Designing a minibinder against a staphylococcal TetR family domain

This site poses a problem of mixed chemistry. Its helices expose nonpolar side chains right beside charged and polar ones, so a binder has to cover the greasy surface without stranding groups that would otherwise be surrounded by water. The target is a TetR family transcriptional regulator C-terminal domain-containing protein from Staphylococcus, and the sequence used may be just one domain of it. Every structure and outcome here comes from computation, with no affinity ever measured.

Target sequence: MGHLFRCISCLNQVIFAKNEIYCINEKKSLAMINEFPIKPKNYKNRIDNIVSSLSMDEYKTKQSIEELRKIIEETNRL

Starting binder, 72 residues: MTPEEEIRRLLKRVRAKGGSIEDFAKVVLKNLLAEFDALEEIVNVRSSSDFSEEKLDAAKERAIERIRKAAQ

Backbone model:
């Protein structure tokens, strides 16, 4: 679980950097990113879904890992 | 340490070296990929048919090393 939150924190920082903004306080990062022009499609909803379902069962966990991989790949292409 | 505190440490280190926001993003991306690889490995171990606590402990040790190397 700790690695998931570190992934999300890193993702948020990469997205902020792509929008040329330093984000030091991350409490509202997902809400702020929703207003950004440069971001993965449906980013906040996709992240919220991953967090809620990662530890549920083997199938949903594997789906969440693959969705996270997609988001990482999309973020890298921004 | 919280993910936020870790990010602040990375930002401070990059800024101390005179790095740009692009340089910061590259460092963070390297850390992101290491964290994701660690997460995926741990999930795979937990879901394997031959799961054992020893295998989980070994995956956690490999995760620590991945992240340490990415932070170098």
């Amino acid at each position: 679980m700790g690695h998931l939150f570190r992934c999300i924190s890193c993702l948020n920082q990469v997205i902020f950097a792509k929008n040329e903004i330093y984000c030091i306080n991350e409490k509202k990062s997902l809400a702020m990113i929703n207003e950004f022009p440069i971001k993965p499609k449906n980013y906040k909803n996709r992240i919220d879904n991953i967090v809620s379902s990662l530890s549920m069962d083997e199938y949903k966990t594997k789906q969440s890992i693959e969705e996270l991989r997609k988001i990482i790949e999309e973020t890298n292409r921004l | 340490m919280t993910p936020e505190e870790e990010i602040r440490r990375l930002l401070k280190r990059v800024r101390a070296k005179g790095g740009s926001i692009e340089d910061f993003a590259k460092v963070v991306l390297k850390n992101l990929l290491a964290e994701f690889d660690a997460l995926e490995e741990i999930v795979n171990v937990r879901s394997s048919s031959d799961f054992s606590e020893e295998k989980l402990d070994a995956a956690k040790e490999r995760a620590i090393e991945r992240i340490r190397k990415a932070a170098q």

In the starting model, the binder's second helix runs along the target, laying I21, V28, L32, F36, L39 and V43 against it, while the binder's E35 and E40 pair with target arginines. The first helix adds contacts along one side. Mutations are always in the binder, and each design is made from the best design so far and compared with it.

The first design combines P3L, F36L and N44D, and its predicted binding is weaker. Binder F36 lies against target I65, L68, R69 and I72. Leucine keeps most of that patch and touches target C7, but loses I72. Meanwhile, the new L3 rests on target R6, and D44 forms a salt bridge with target K62. Losing the broad aromatic ring may outweigh these gains, though the mutations cannot be separated here.

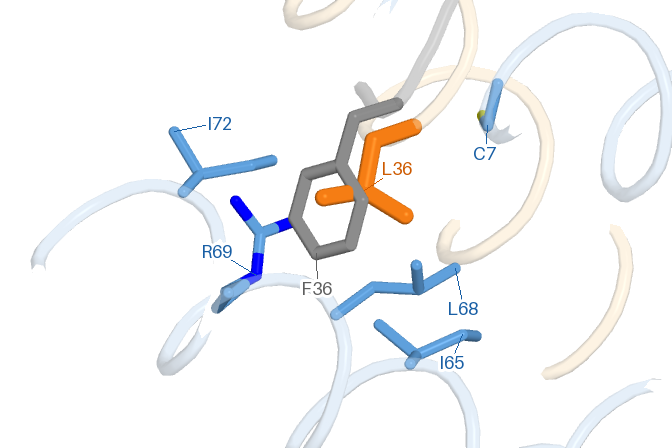
F36L with target C7, I65, L68, R69 and I72, showing the old side chain in gray, the new one in orange and target residues in blue. Each close-up shows one of several predicted models, with close polar atoms joined by dashes; some don't hold up in repeat predictions, and the text doesn't count them.

S47T leaves predicted affinity essentially unchanged. Near the end of the second helix, serine touches target E58, and threonine touches both E58 and K62. An extra methyl group against these flexible, charged side chains seems to offer little.

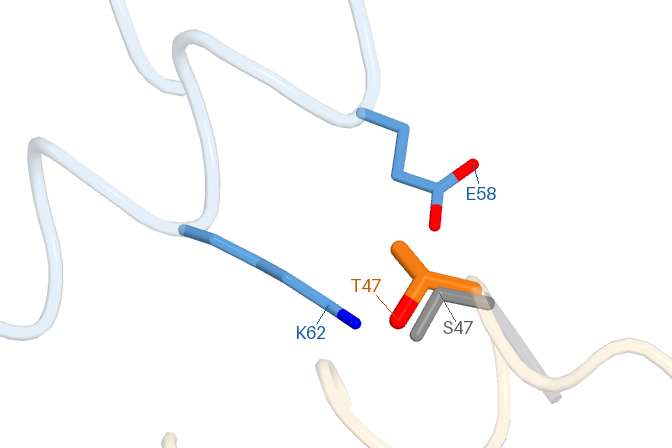
S47T beside target E58 and K62.

E35V is disfavored by the calculation. The glutamate, midway along the second helix, forms a hydrogen bond with target H3 and a salt bridge with target R6. Valine sits against H3, R6 and C7 of the target but can make neither polar interaction. Nonpolar contact appears to be a poor substitute for a carboxylate here.

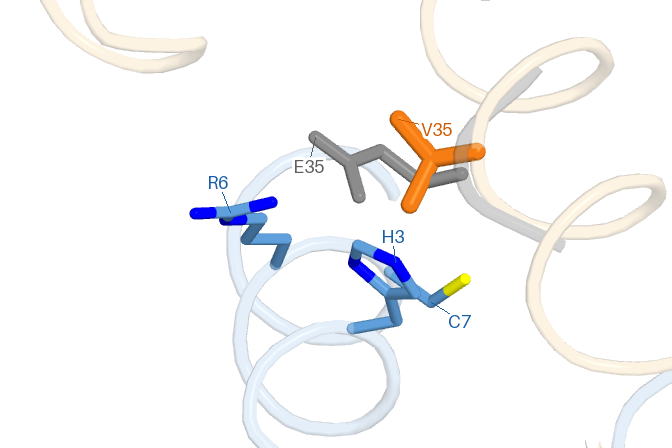
E35V with target H3, R6 and C7.

With E6P, L11R and E35A together, predicted affinity decreases. Alanine at 35 still touches target R6 but gives up the salt bridge and the hydrogen bond to target H3. Proline at 6 removes the binder's other salt bridge to that arginine and may also disturb the first helix. The new R11 trades contact with target Y22 for hydrogen bonds to target Q13 and the backbone of C23. The result fits a need for E35 without isolating it.

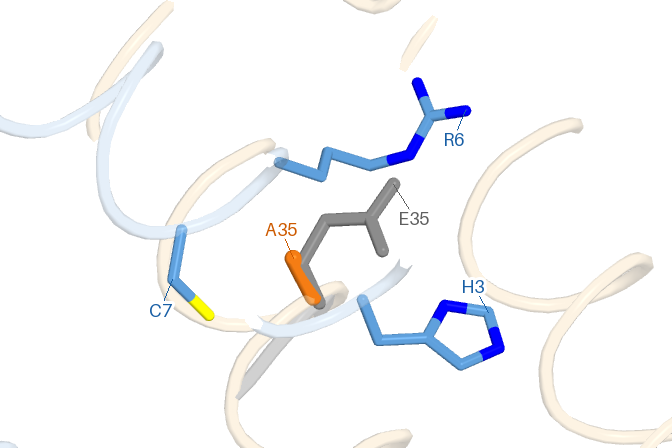
E35A with target H3, R6 and C7.

Combining F24M, F36M and I42L makes predicted binding much weaker. Methionine at 36 reaches target C7 but lets go of I65. The new M24 and L42 settle against target Y22 and H3, respectively, while the binder's first helix loses its hold on target Q13 and Y22. The contacts shift in several places, so no single mutation can take the blame.

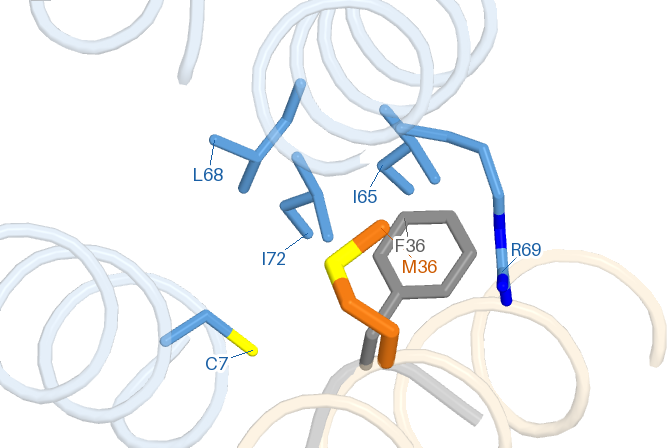
F36M among target C7, I65, L68, R69 and I72.

L11R alone makes no real difference to predicted affinity. Arginine lies against target Y22 just as leucine does, presumably using the nonpolar stretch of its side chain. This suggests that the earlier loss with E6P, L11R and E35A owes more to the other two mutations.

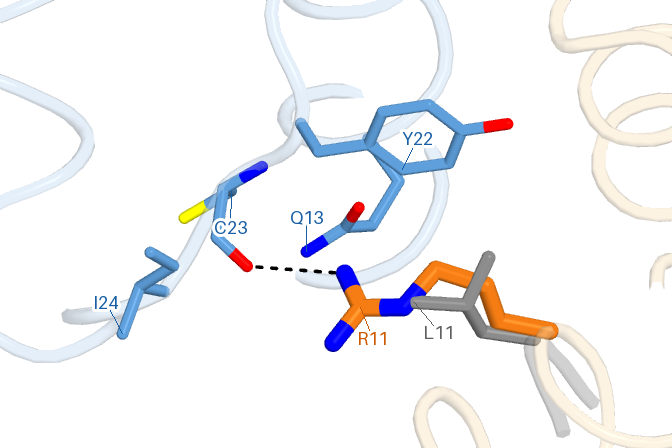
L11R near target Q13, Y22, C23 and I24.

The calculation is about indifferent to E40F. The glutamate rests on target I65 and forms a salt bridge with R69, but also sits near the negative charge of target E66. Phenylalanine keeps contact with I65 and R69 while removing both the attraction and the repulsion, which may roughly cancel.

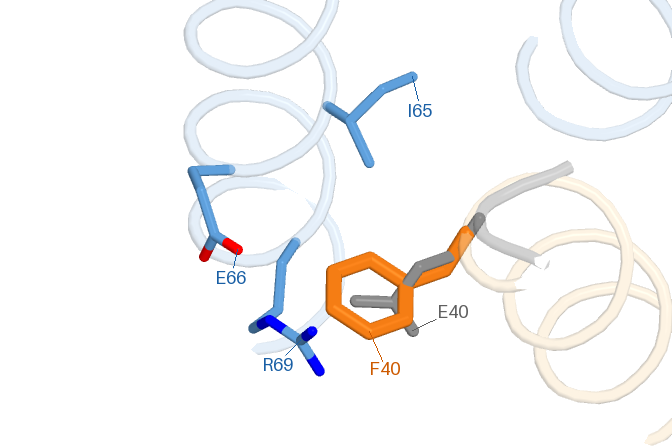
E40F with target I65, E66 and R69.

After E6R, predicted binding stays about the same. The binder's first helix loses its salt bridge to target R6, and the new arginine finds no lasting partner. Even a charge reversal is tolerated, so this ion pair probably contributes little. The starting sequence remains the best design so far.

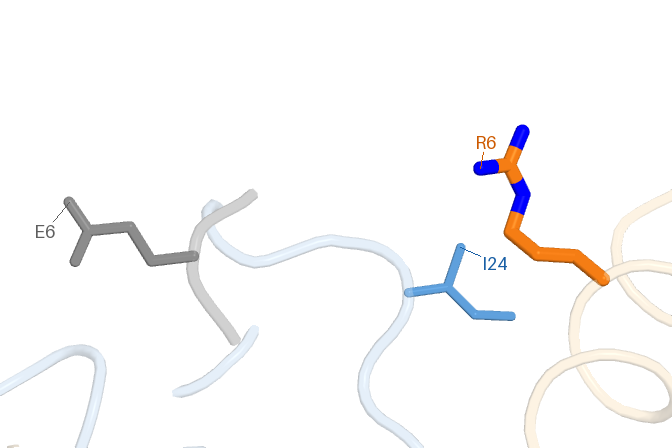
E6R with target I24, the old binder overlaid on the new pose.

The combination of G19D, I21V and E35G is strongly disfavored by the calculation. The model cannot place this binder reliably, so there are no new contacts to interpret. Beforehand, binder I21 nestles against target A17, E20, I21 and Y22, and valine would have less reach. Glycine at 35 removes the carboxylate and tends to destabilize helices, while G19D could restrict a binder loop that has no steady contact with the target. Any of these might contribute.

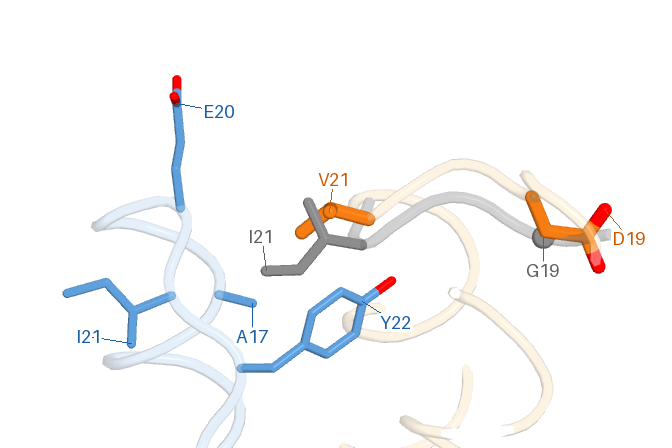
I21V and G19D near target A17, E20, I21 and Y22, with the variant overlaid on the earlier design's pose.

F36M on its own lowers predicted affinity. Methionine again keeps target L68, R69 and I72 and gains C7, at the cost of I65. This design isolates position 36, and suggests that a rigid, flat ring fills the patch better than a flexible chain. The leucine result is consistent with that reading.

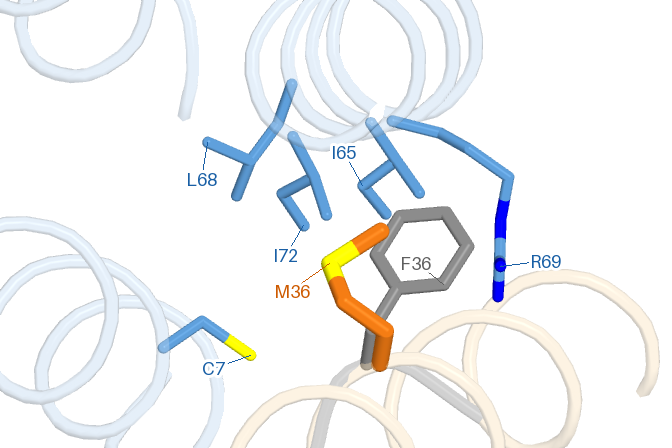
F36M against target C7, I65, L68, R69 and I72.

For S47A, predicted affinity holds steady. Alanine touches target E58 as serine does. Taken with the threonine result, this implies that position 47 needs neither a hydroxyl group nor a precise shape.

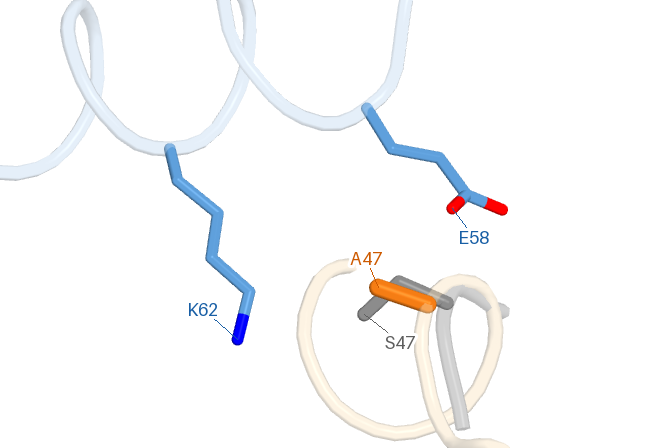
S47A beside target E58 and K62.

With E22Q, predicted affinity increases. The glutamate, near the start of the second helix, has no consistent contact with the target, whereas glutamine forms a hydrogen bond to the backbone of target A17. An amide can donate a hydrogen to a backbone carbonyl, which a charged carboxylate cannot, and that is a plausible source of the gain. Farther along, binder N44 picks up a hydrogen bond to target K62. E22Q is carried forward in the new best design so far.

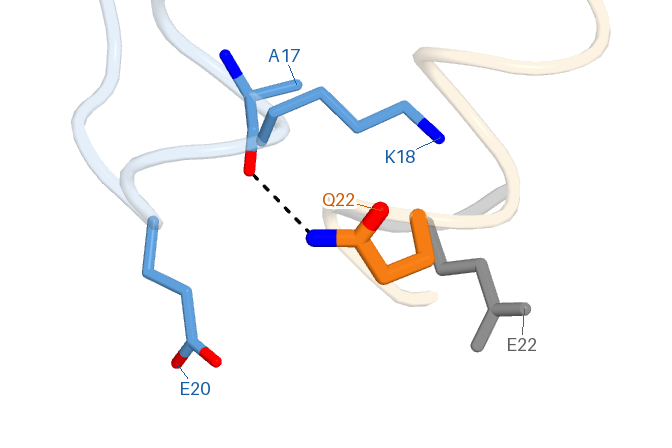
E22Q near target A17, K18 and E20.

L39Q makes predicted binding far weaker. Leucine, a turn beyond binder F36, fits against target H3, L4 and I65. Glutamine keeps H3 and L4 but loses I65, and its amide gains no hydrogen bond to the target. The likely cost is a polar group left unsatisfied in a largely nonpolar pocket.

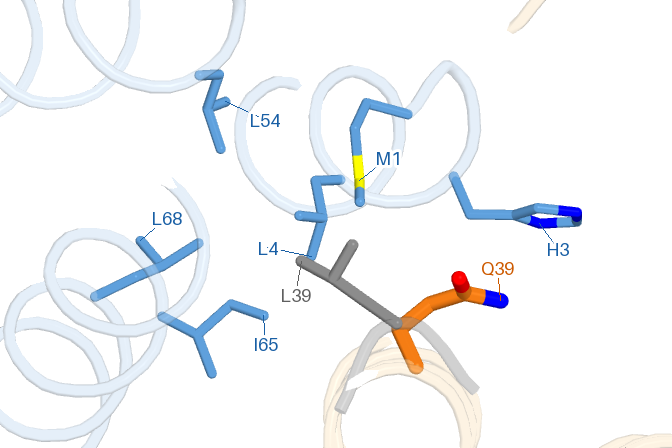
L39Q among target M1, H3, L4, L54, I65 and L68.

A63L brings a large decrease in predicted affinity. The alanine, in the binder's third helix, only grazes target H3. Leucine makes fuller contact with it, and binder N44 loses its hydrogen bond to target K62. These small changes do not explain so large a loss, although leucine might crowd H3 or the binder's own helices.

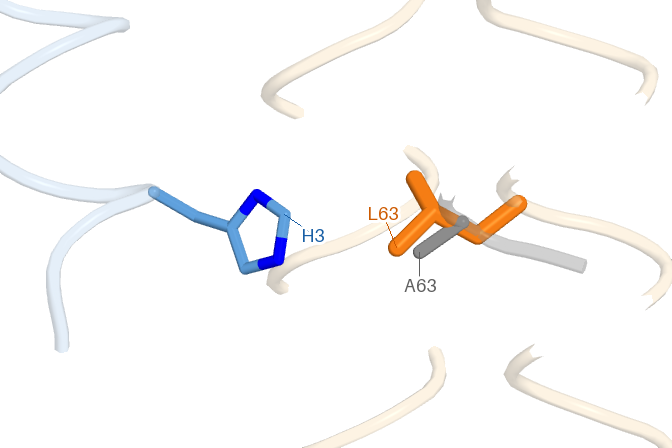
A63L next to target H3.

Together, P3V, E4Q and L32A are favored by the calculation. In the first helix, valine at 3 extends the contact with target R6 to S9. Glutamine at 4 stays against target E26, now without a like charge, and forms a hydrogen bond with target Q13. In the second helix, L32 lies against target C7, C10, L11 and I72, whereas alanine keeps only L11. Its binder neighbors compensate, with L33 reaching target I72 and E35 reaching C7. Better polar matching or a resettled helix could explain the gain, but no mutation can be credited alone. All three join E22Q in the best design so far.

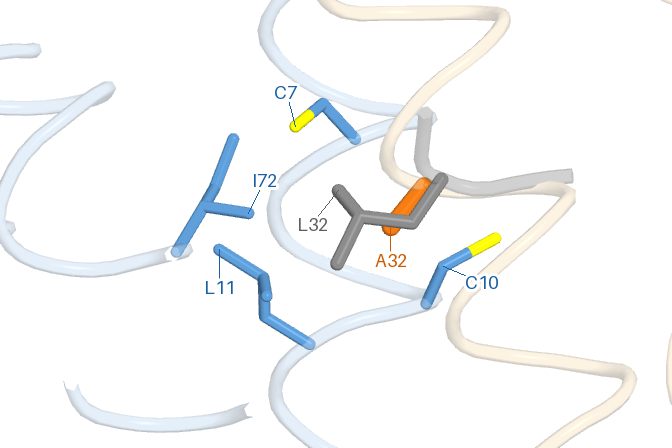
L32A with target C7, C10, L11 and I72.

Adding L11R, A38S and S47L leaves predicted binding much as it is. Arginine at 11 stays on target Y22, and serine at 38 stays on target H3. Leucine at 47 touches target E58 and K62 but gives up the hydrogen bond that serine makes to K62 in the best design so far. Positions 11 and 47 again look permissive, although opposing effects could be hidden in the combination.

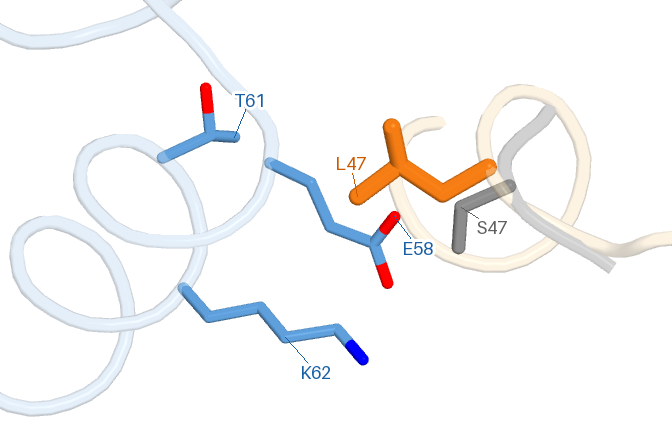
S47L beside target E58, T61 and K62.

Predicted affinity falls sharply with A25M, E35M and E40L, and the model finds no dependable placement for the binder. The mutations remove the salt bridges to target R6 and R69 and put a long side chain where alanine only brushes target V14 and A17. Since position 40 has already accepted a nonpolar residue, loss of E35 and crowding at 25 are the likelier suspects.

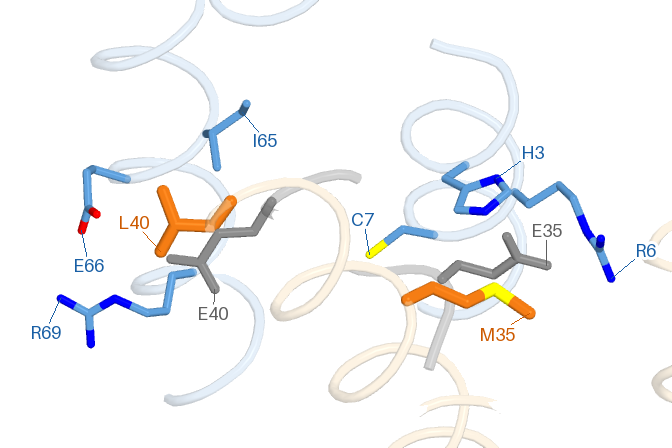
E35M and E40L with target H3, R6, C7, I65, E66 and R69.

L11I, A32V and A38V together give much weaker predicted binding. Isoleucine at 11 keeps target Y22, and valine at 38 keeps target H3. Valine at 32 adds target C10 and I72 to its contact with L11, but binder I7 and L33 lose those same partners. Size at 32 is an incomplete explanation, since the starting design accommodates leucine there. All three new side chains branch at the beta carbon, which may fit these helical positions poorly.

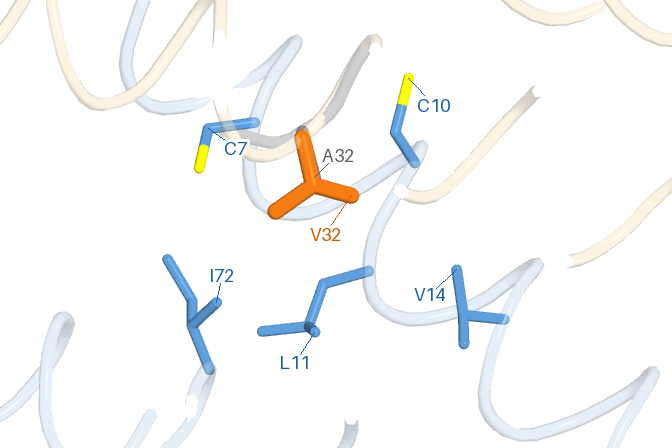
A32V among target C7, C10, L11, V14 and I72.

A38S by itself is disfavored by the calculation. Both alanine and serine touch target H3, so the contacts give no clear reason. Serine's lower helix propensity, or a hydroxyl group with no target partner, could be responsible. The earlier neutral combination containing A38S may therefore have masked a cost.

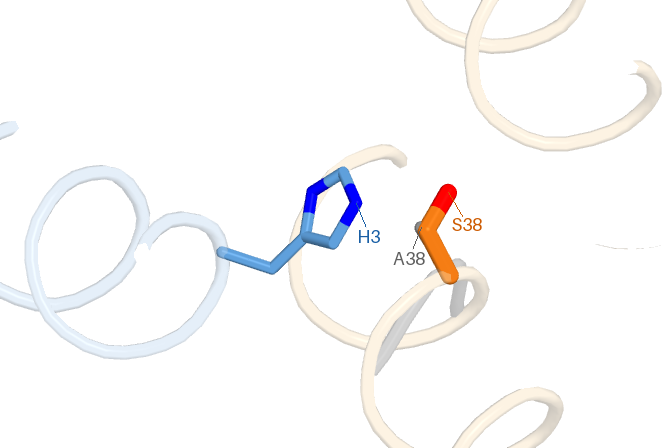
A38S next to target H3.

The best design overall carries P3V, E4Q, E22Q and L32A. Its predicted binding is far stronger than that of the starting design, and its interface is modelled with confidence.

Final sequence: MTVQEEIRRLLKRVRAKGGSIQDFAKVVLKNALAEFDALEEIVNVRSSSDFSEEKLDAAKERAIERIRKAAQ

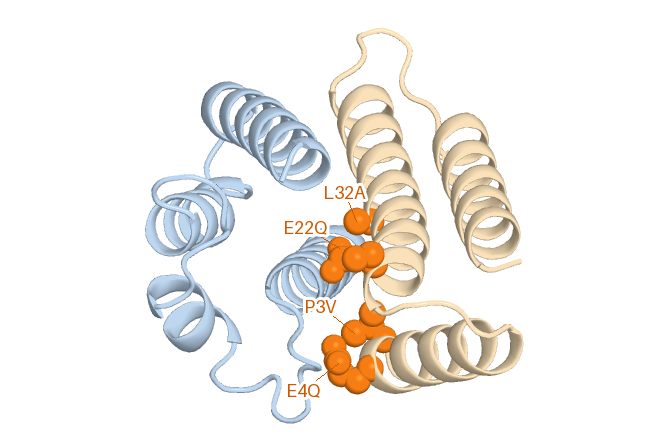
The whole final complex, with the target in pale blue, the binder in pale orange and the side chains that differ from the start as orange spheres.

The predictions favor a binder whose second helix presents a nonpolar face with a few well-placed polar groups. The clearest preferences are an aromatic ring at 36 against target I65, L68, R69 and I72, a leucine at 39 against target L4 and I65, and a glutamate at 35 to meet target H3 and R6. Glutamine at 22 is favored where it can reach the backbone of target A17. Valine at 3, glutamine at 4 and alanine at 32 are favored as a set. Binder I7, I21, V28, L29, L33 and V43 complete the nonpolar surface in the model, though none is tested alone.

Binder positions 6, 11, 40 and 47 tolerate several of the changes tried, with no predicted gain. The calculations argue against removing the carboxylate at 35, swapping the ring at 36 for methionine, putting a polar amide at 39, or replacing the alanines at 38 and 63 that face target H3. An added contact is no guarantee of stronger predicted binding, because each side chain has to suit both the chemistry and the space of the patch it meets.